# Minibinder variants against a bacterial putative acetyltransferase

Target, possibly one domain of the protein: MTIEKTIANPASIDRATAEDAPRLFEVWEASVRATHDFLSEEAIATLVPLVRELLGTFTPLYCLRDAAGAPYAFIGVADGNIEMLFVHPARRGTGAGRTLTAFAIGTLGATKVDVNEQNGQAAGFYARMGFRQAGRSERDPFGHPYPILHLELP

Starting binder, 92 residues: MTPREILILLRLIMGVLERRDETGEDEVDVDEIKEELMEENEDEDPELYREVAKQLKKELKKLGKSAKKIRKYLEKLTRKLAKFIFYMYGRQ

Predicted starting complex, target first:
């Protein structure tokens, strides 16, 4: 128990509930606005109803909570694939993304993640977590010409 | 299928599952759910709701009354929407 006490002290990961959805949306919005400066207000507005539906439908979602119990980062895994990972910009650089990804790998059995080839920052992050390129698609799942790297753990 | 069509499809499927839970009946009137959603979302394209509802009726015939198969279909759509939002659109 000593190791658990040391590791678990800075953060605890638990399952988000329906009550958390408004805060998870706030985390998503803040993250996107801080990290995707190329997104117009129109593009973000188009995503809003999609994100609200996704956060109400995707289960389970796991999150890190601040001292008040409010989520500040969350991750979703399905069929061994990391489907989403968002960190509130106020908590960037604190290891939140690494903590959630390690949890996805070690506890949720995640072995795969897809990243946009043009997103070098995300690709670099997952490479540091041990993922390696196992494939590539020239088009995204909707047929748009945005190449996708398929990353896997060895 | 477009992300907007997936959104409407998810709303309709959730409505179907909710109605089954409330009534205990497998048979659900998709058009009633469609009309309710169109009223709740007046600023959205009503023709798109009609098209997607028609698609859902076809899918429900193939999936039958199996809650497991319907839930799996829901999960598939949800994952596709997640990919659009997280890593696909605009490379944002």
């Amino acid at each position: 128990m000593t190791i658990e006490k040391t590791i678990a002290n800075p953060a605890s990961i638990d399952r988000a509930t329906a009550e958390d959805a408004p805060r998870l949306f706030e985390v998503w919005e803040a993250s996107v606005r801080a990290t995707h400066d190329f997104l117009s207000e129109e593009a973000i507005a188009t995503l809003v109803p999609l994100v609200r539906e996704l956060l109400g439908t995707f289960t389970p979602l796991y999150c890190l909570r601040d001292a008040a119990g409010a989520p500040y980062a969350f991750i979703g895994v399905a069929d061994g694939n990391i489907e989403m990972l968002f960190v509130h910009p106020a908590r960037r650089g604190t290891g939140a993304g690494r903590t959630l990804t390690a949890f996805a790998i070690g506890t949720l059995g995640a072995t795969k993640v897809d990243v946009n080839e043009q997103n070098g920052q995300a690709a670099g992050f997952y490479a540091r977590m041990g993922f390696r390129q196992a494939g590539r698609s020239e088009r995204d799942p909707f047929g748009h010409p945005y190449p996708i790297l398929h990353l896997e753990l060895p | 299928m477009t992300p907007r069509e997936i959104l409407i499809l998810l709303r309709l499927i959730m409505g179907v599952l909710e109605r089954r839970d409330e009534t205990g009946e497998d048979e659900v009137d998709v058009d009633e759910i469609k009309e309710e959603l169109m009223e709740e979302n007046e600023d959205e394209d009503p023709e798109l709701y009609r098209e997607v509802a028609k698609q859902l009726k076809k899918e429900l015939k193939k999936l039958g009354k199996s809650a497991k198969k319907i839930r799996k279909y829901l999960e598939k759509l949800t994952r596709k929407l997640a990919k659009f939002i997280f890593y696909m659109y605009g490379r944002q």

The site combines hydrophobic target residues, including L50, L54, F58 and F142, with acidic E53, D79, E83 and D114. The binder meets it through helix 1, helix 4 and its C-terminal tail. All structures are computed rather than measured, so every effect on binding is a prediction.

Mutations are always in the binder. Each candidate is built on and compared with the baseline, the best design so far.

## 1. M14R

In this model, M14R appears to leave the binder far better at binding. The helix 1 methionine has no stable contact, whereas arginine forms a salt bridge with target E53 and rests against G56. The charge pairing probably helps, though the binder also shifts, bringing its L10 onto target L54. M14R enters the baseline.

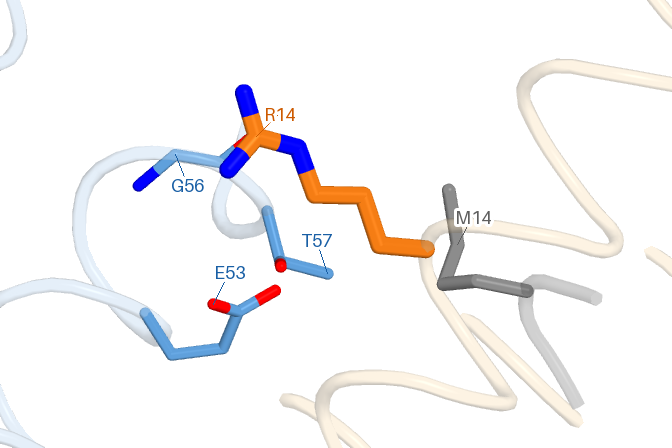
M14R near target E53, G56 and T57, with the old side chain gray, the new one orange and target residues blue. Only one of the repeated predictions is pictured each time, with dashes for its possible hydrogen bonds; the description keeps to bonds found in a majority of the models.

## 2. R79P

R79P behaves as a severely compromised binder in the prediction. The helix 4 arginine touches target A78 and pairs with D79; with proline, no reliable placement emerges. Proline removes the charge and lacks a backbone NH, so it may also distort the helix.

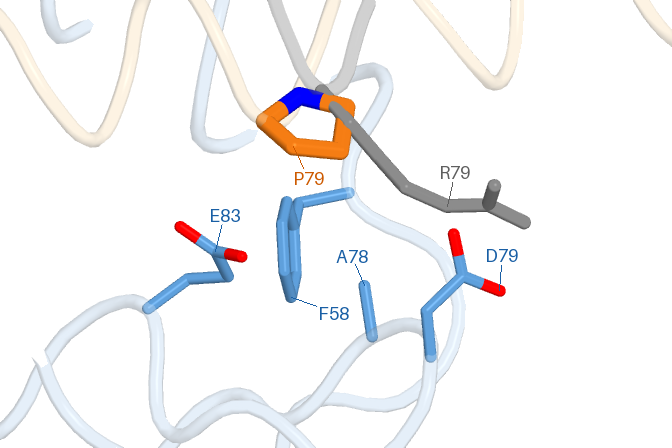
R79P near target A78, D79 and E83.

## 3. R79Q and F84I

R79Q with F84I yields a binder predicted to grip more firmly. Glutamine trades the salt bridge to target D79 for hydrogen bonds to target E83 and the A78 backbone, while binder K76 takes over pairing with D79. Isoleucine keeps phenylalanine's contact with target F142. Both mutations carry forward, their separate contributions unknown.

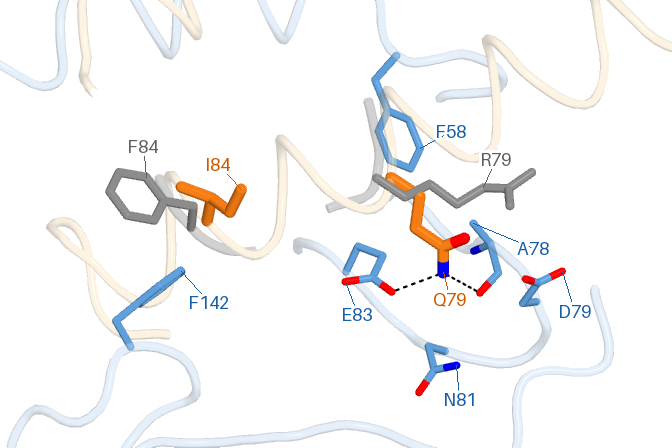
R79Q and F84I with target A78, D79, E83 and F142.

## 4. L10F and K76D

L10F with K76D brings a large predicted loss of affinity. Binder L10 normally lies against target E53, L54 and T57, but this candidate has no dependable pose. Phenylalanine may crowd that spot, while aspartate could repel target D79, the lysine's former partner.

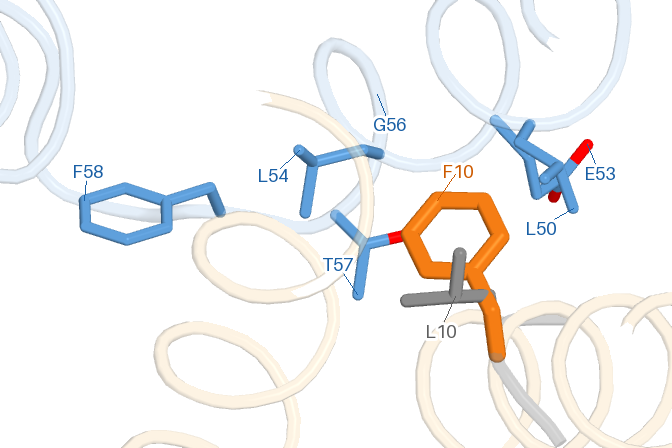
L10F overlaid on the earlier pose, near target E53, L54 and T57.

## 5. R91L and Q92W

As modelled, R91L with Q92W leaves the binder worse at binding. These tail residues find new packing, leucine against target H36 and L47, and tryptophan against target L85, A122, F125 and Y126. However, hydrogen bonds to target H36, E83, N116 and N119 disappear, and the packing apparently fails to compensate.

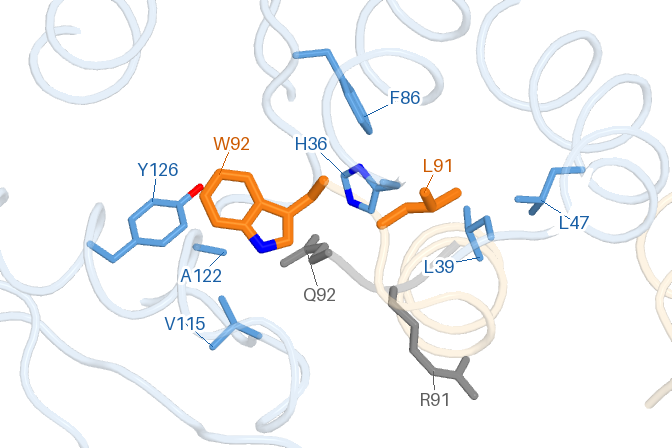
R91L and Q92W with target H36, L47, A122 and Y126.

## 6. R11Y

R11Y behaves as a much poorer binder in the model. Both side chains touch target E53 from helix 1. Losing a positive charge near that acid may hurt, and binder Q79 loses its hydrogen bond to target A78, but the contacts do not readily explain so large a drop.

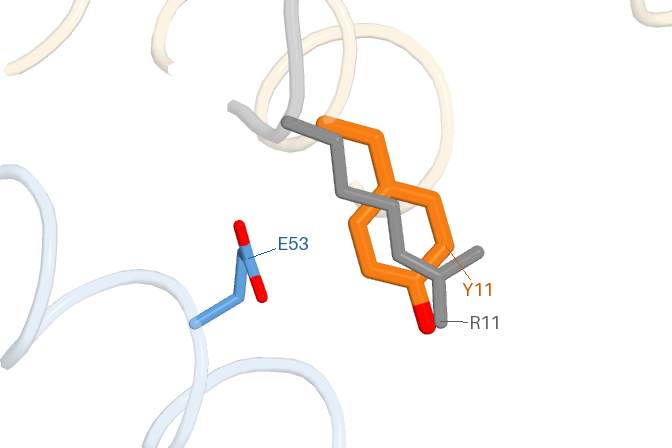
R11Y beside target E53.

## 7. R91E

R91E yields a binder expected to grip about as firmly as the baseline. Glutamate gives up packing against target F38 and Y146 but retains the backbone hydrogen bond to target H36, suggesting that the arginine side chain adds little. The baseline stays.

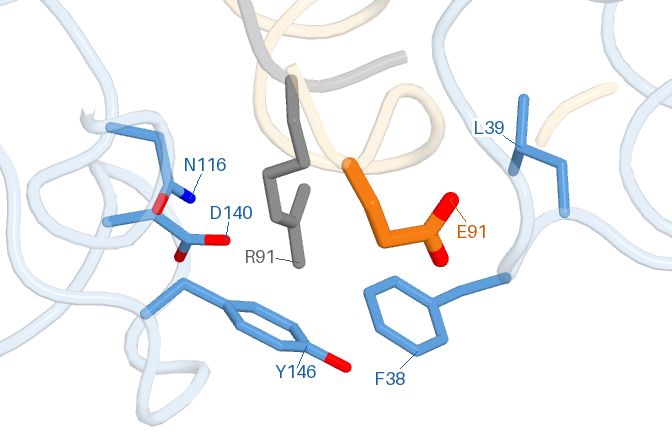
R91E near target F38 and Y146.

## 8. I85F

For I85F, predicted affinity falls sharply. The helix 4 isoleucine sits against target L50 and L54, and with phenylalanine the binder cannot be placed with confidence. Both residues are hydrophobic, so size or shape is the likely problem.

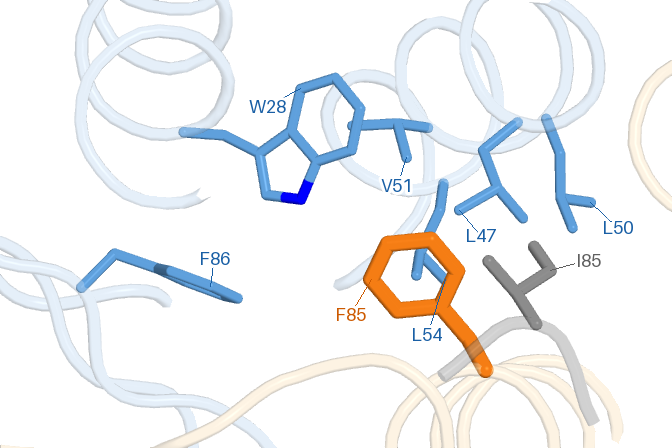
I85F among target L50, V51 and L54.

## 9. A82L

In this model, A82L appears to make binding far worse. Alanine on helix 4 fits against target L54 and F58; leucine keeps L54 but exchanges F58 for M84. A small side chain probably lets the helix sit closer.

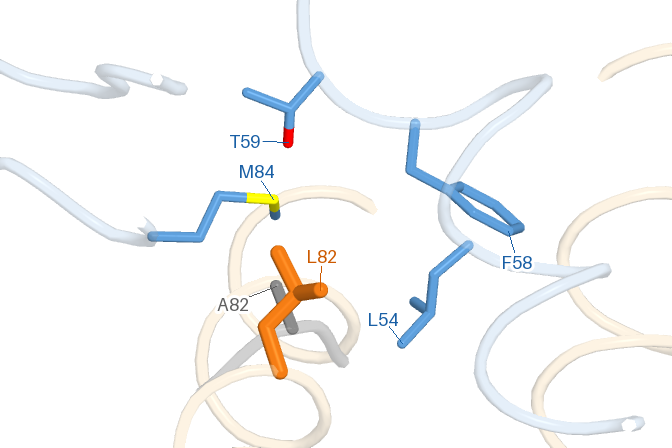
A82L with target L54, F58 and M84.

## 10. K76Y and Q92R

K76Y with Q92R is predicted to behave much like the baseline. Tyrosine loses the salt bridge to target D79. Arginine only grazes target N116, giving up glutamine's hydrogen bonds to target E83, N116 and N119. These links therefore seem dispensable, though neither mutation is kept.

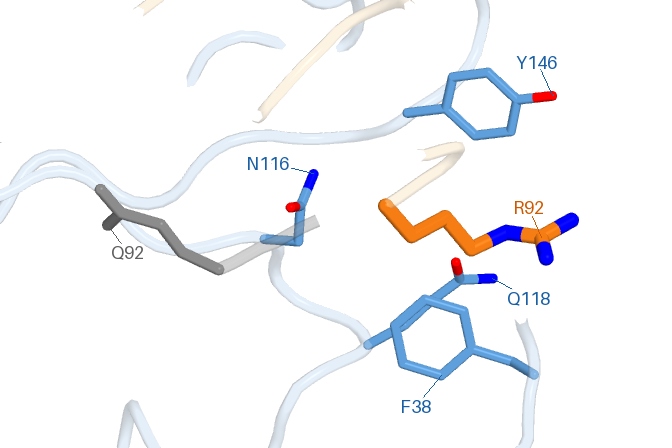
Q92R near target N116 and Q118, with the old binder overlaid on the new pose.

## 11. F86Y and Y89P

F86Y with Y89P yields a far weaker predicted grip. Binder F86, on helix 4, contacts target L54, M84 and F86; tyrosine leaves L54 and reaches target E83 and L85 as the binder moves. In the tail, proline loses the packing against target T46 and L47 and merely brushes F38. Either the added hydroxyl or the constrained backbone could be responsible.

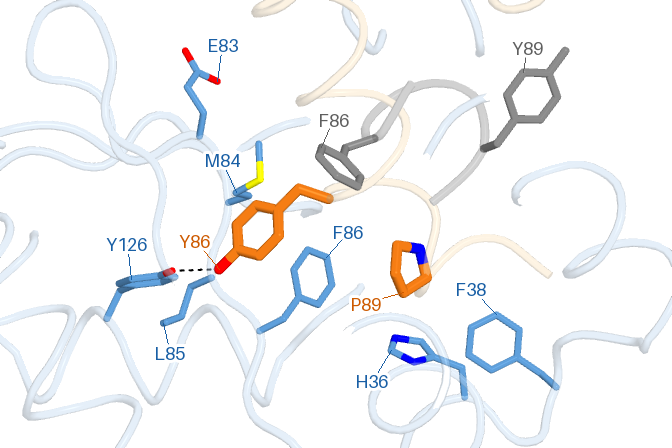
F86Y and Y89P with target F38, E83, M84 and F86.

## 12. Y87E

For Y87E, predicted affinity is about level with the baseline. At the end of helix 4, a hydrogen bond to target D114 gives way to neighboring negative charges. Glutamate still touches target P141 and adds I148, which, with new packing elsewhere, may offset the repulsion. The mutation is not retained.

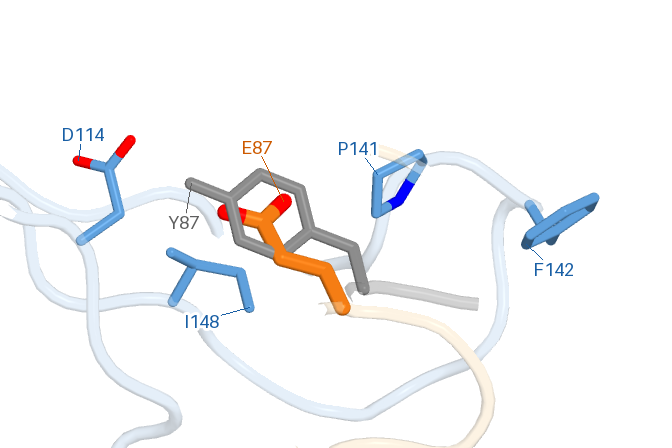
Y87E near target D114, P141 and I148.

## 13. F86R

As modelled, F86R leaves the binder much worse at binding. Arginine forms a salt bridge with target E83 but abandons target L54, M84 and F86. The binder repositions, and its Q79 loses hydrogen bonds. A charge pair seems a poor substitute for this hydrophobic packing.

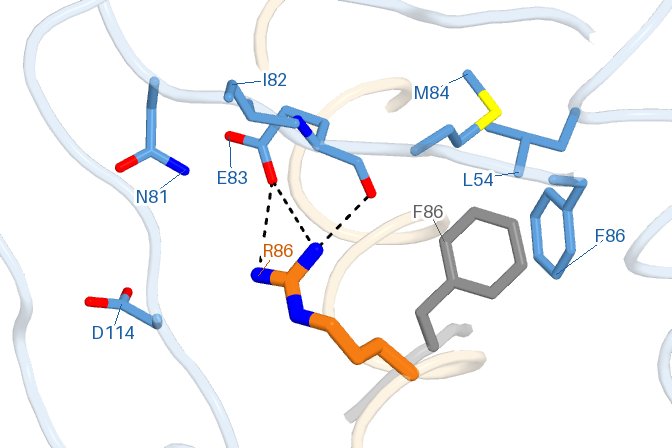
F86R with target L54, E83, M84 and F86.

## 14. L7F and L10Y

L7F with L10Y behaves as a heavily impaired binder in the prediction. In the baseline, binder L7 touches target P49 and E53, one helical turn from binder L10. The candidate's placement is uncertain, perhaps because the rings are too bulky to lie along the target helix.

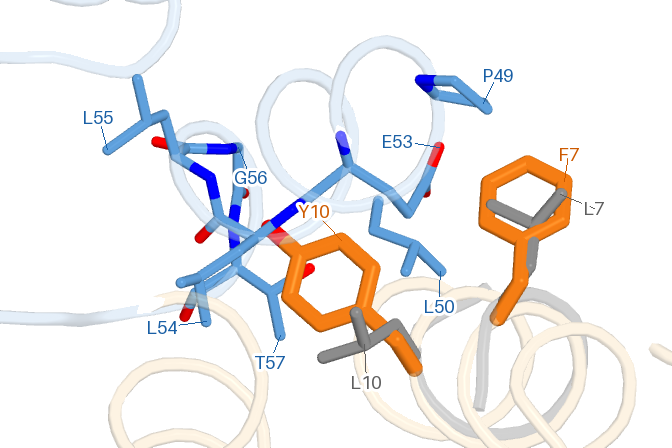
L7F and L10Y overlaid on the earlier pose, near target P49, E53 and L54.

## 15. L10Y and K83R

L10Y with K83R yields a binder expected to grip far less firmly. No convincing complex emerges. Arginine preserves the charge that pairs binder K83 with target E83, so suspicion falls on the tyrosine, although its effect is not isolated.

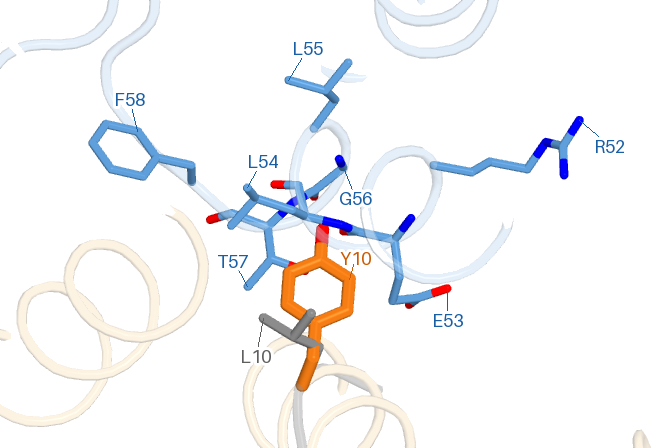
L10Y overlaid on the earlier pose, near target E53, L54 and T57.

## 16. L7A and L10F

L7A with L10F brings a steep loss of predicted affinity, again without a trustworthy pose. Alanine offers less surface to target P49 and E53. Still, every candidate with a ring at binder position 10 fares badly whatever accompanies it, which suggests limited room beside target L54 and T57.

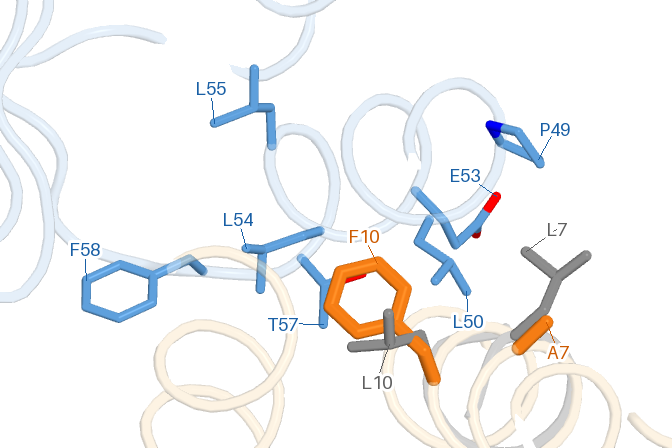
L7A and L10F overlaid on the earlier pose, near target P49, E53, L54 and T57.

## 17. Y87H and R91M

In this model, Y87H with R91M appears to improve binding. Histidine loses the hydrogen bond to target D114 but still touches D114 and P141, adds V115 and I148, and hydrogen-bonds to N116. Methionine keeps the backbone bond to target H36 while moving from target F38 and Y146 to W28, V32, H36 and L47, a largely nonpolar patch that plausibly suits it. Either mutation may drive the gain, and both are kept.

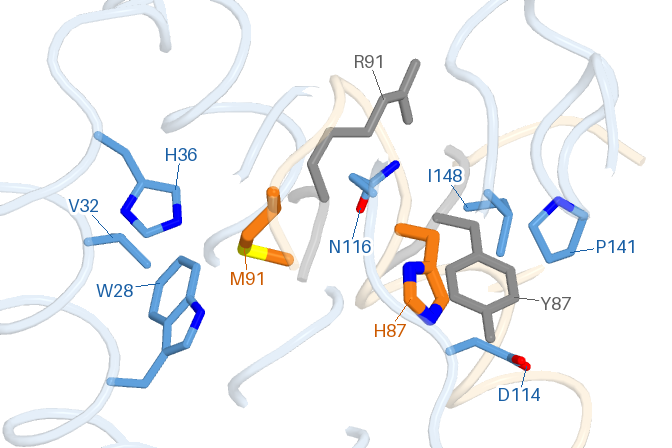
Y87H and R91M with target W28, V32, H36, D114 and N116.

## What the target favors

The best design is candidate 17, which carries M14R, R79Q, F84I, Y87H and R91M and is predicted to bind far better than the start.

Final sequence: MTPREILILLRLIRGVLERRDETGEDEVDVDEIKEELMEENEDEDPELYREVAKQLKKELKKLGKSAKKIRKYLEKLTQKLAKIIFHMYGMQ

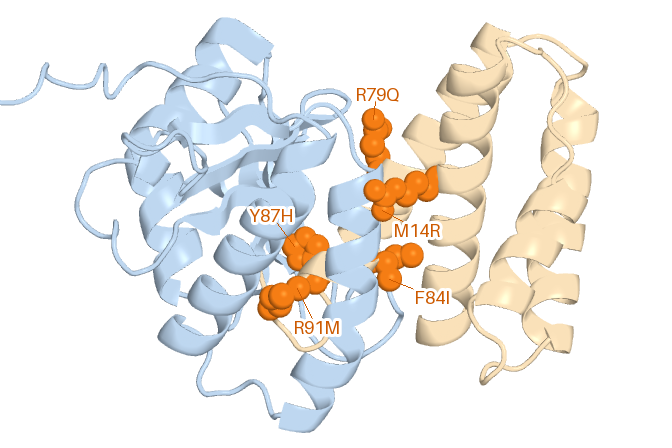
The final complex, with the target pale blue, the binder pale orange and side chains that differ from the start as orange spheres.

The predictions favor a closely fitted hydrophobic center around target L54: binder leucine at 10, alanine at 82, isoleucine at 85 and phenylalanine at 86. Beside it, they favor arginines at binder 11 and 14, near target E53. Glutamine at binder 79 with isoleucine at 84 is supported only as a pair, as is a hydrogen-bonding histidine at 87 with a flexible, nonpolar methionine at 91.

Binder positions 76, 87, 91 and 92 tolerate some substitutions. The changes to avoid are extra bulk at 82 or 85, arginine at 86, tyrosine at 11 and proline at 79. Paired mutations also argue against aromatic rings at 10, F86Y with Y89P, and R91L with Q92W.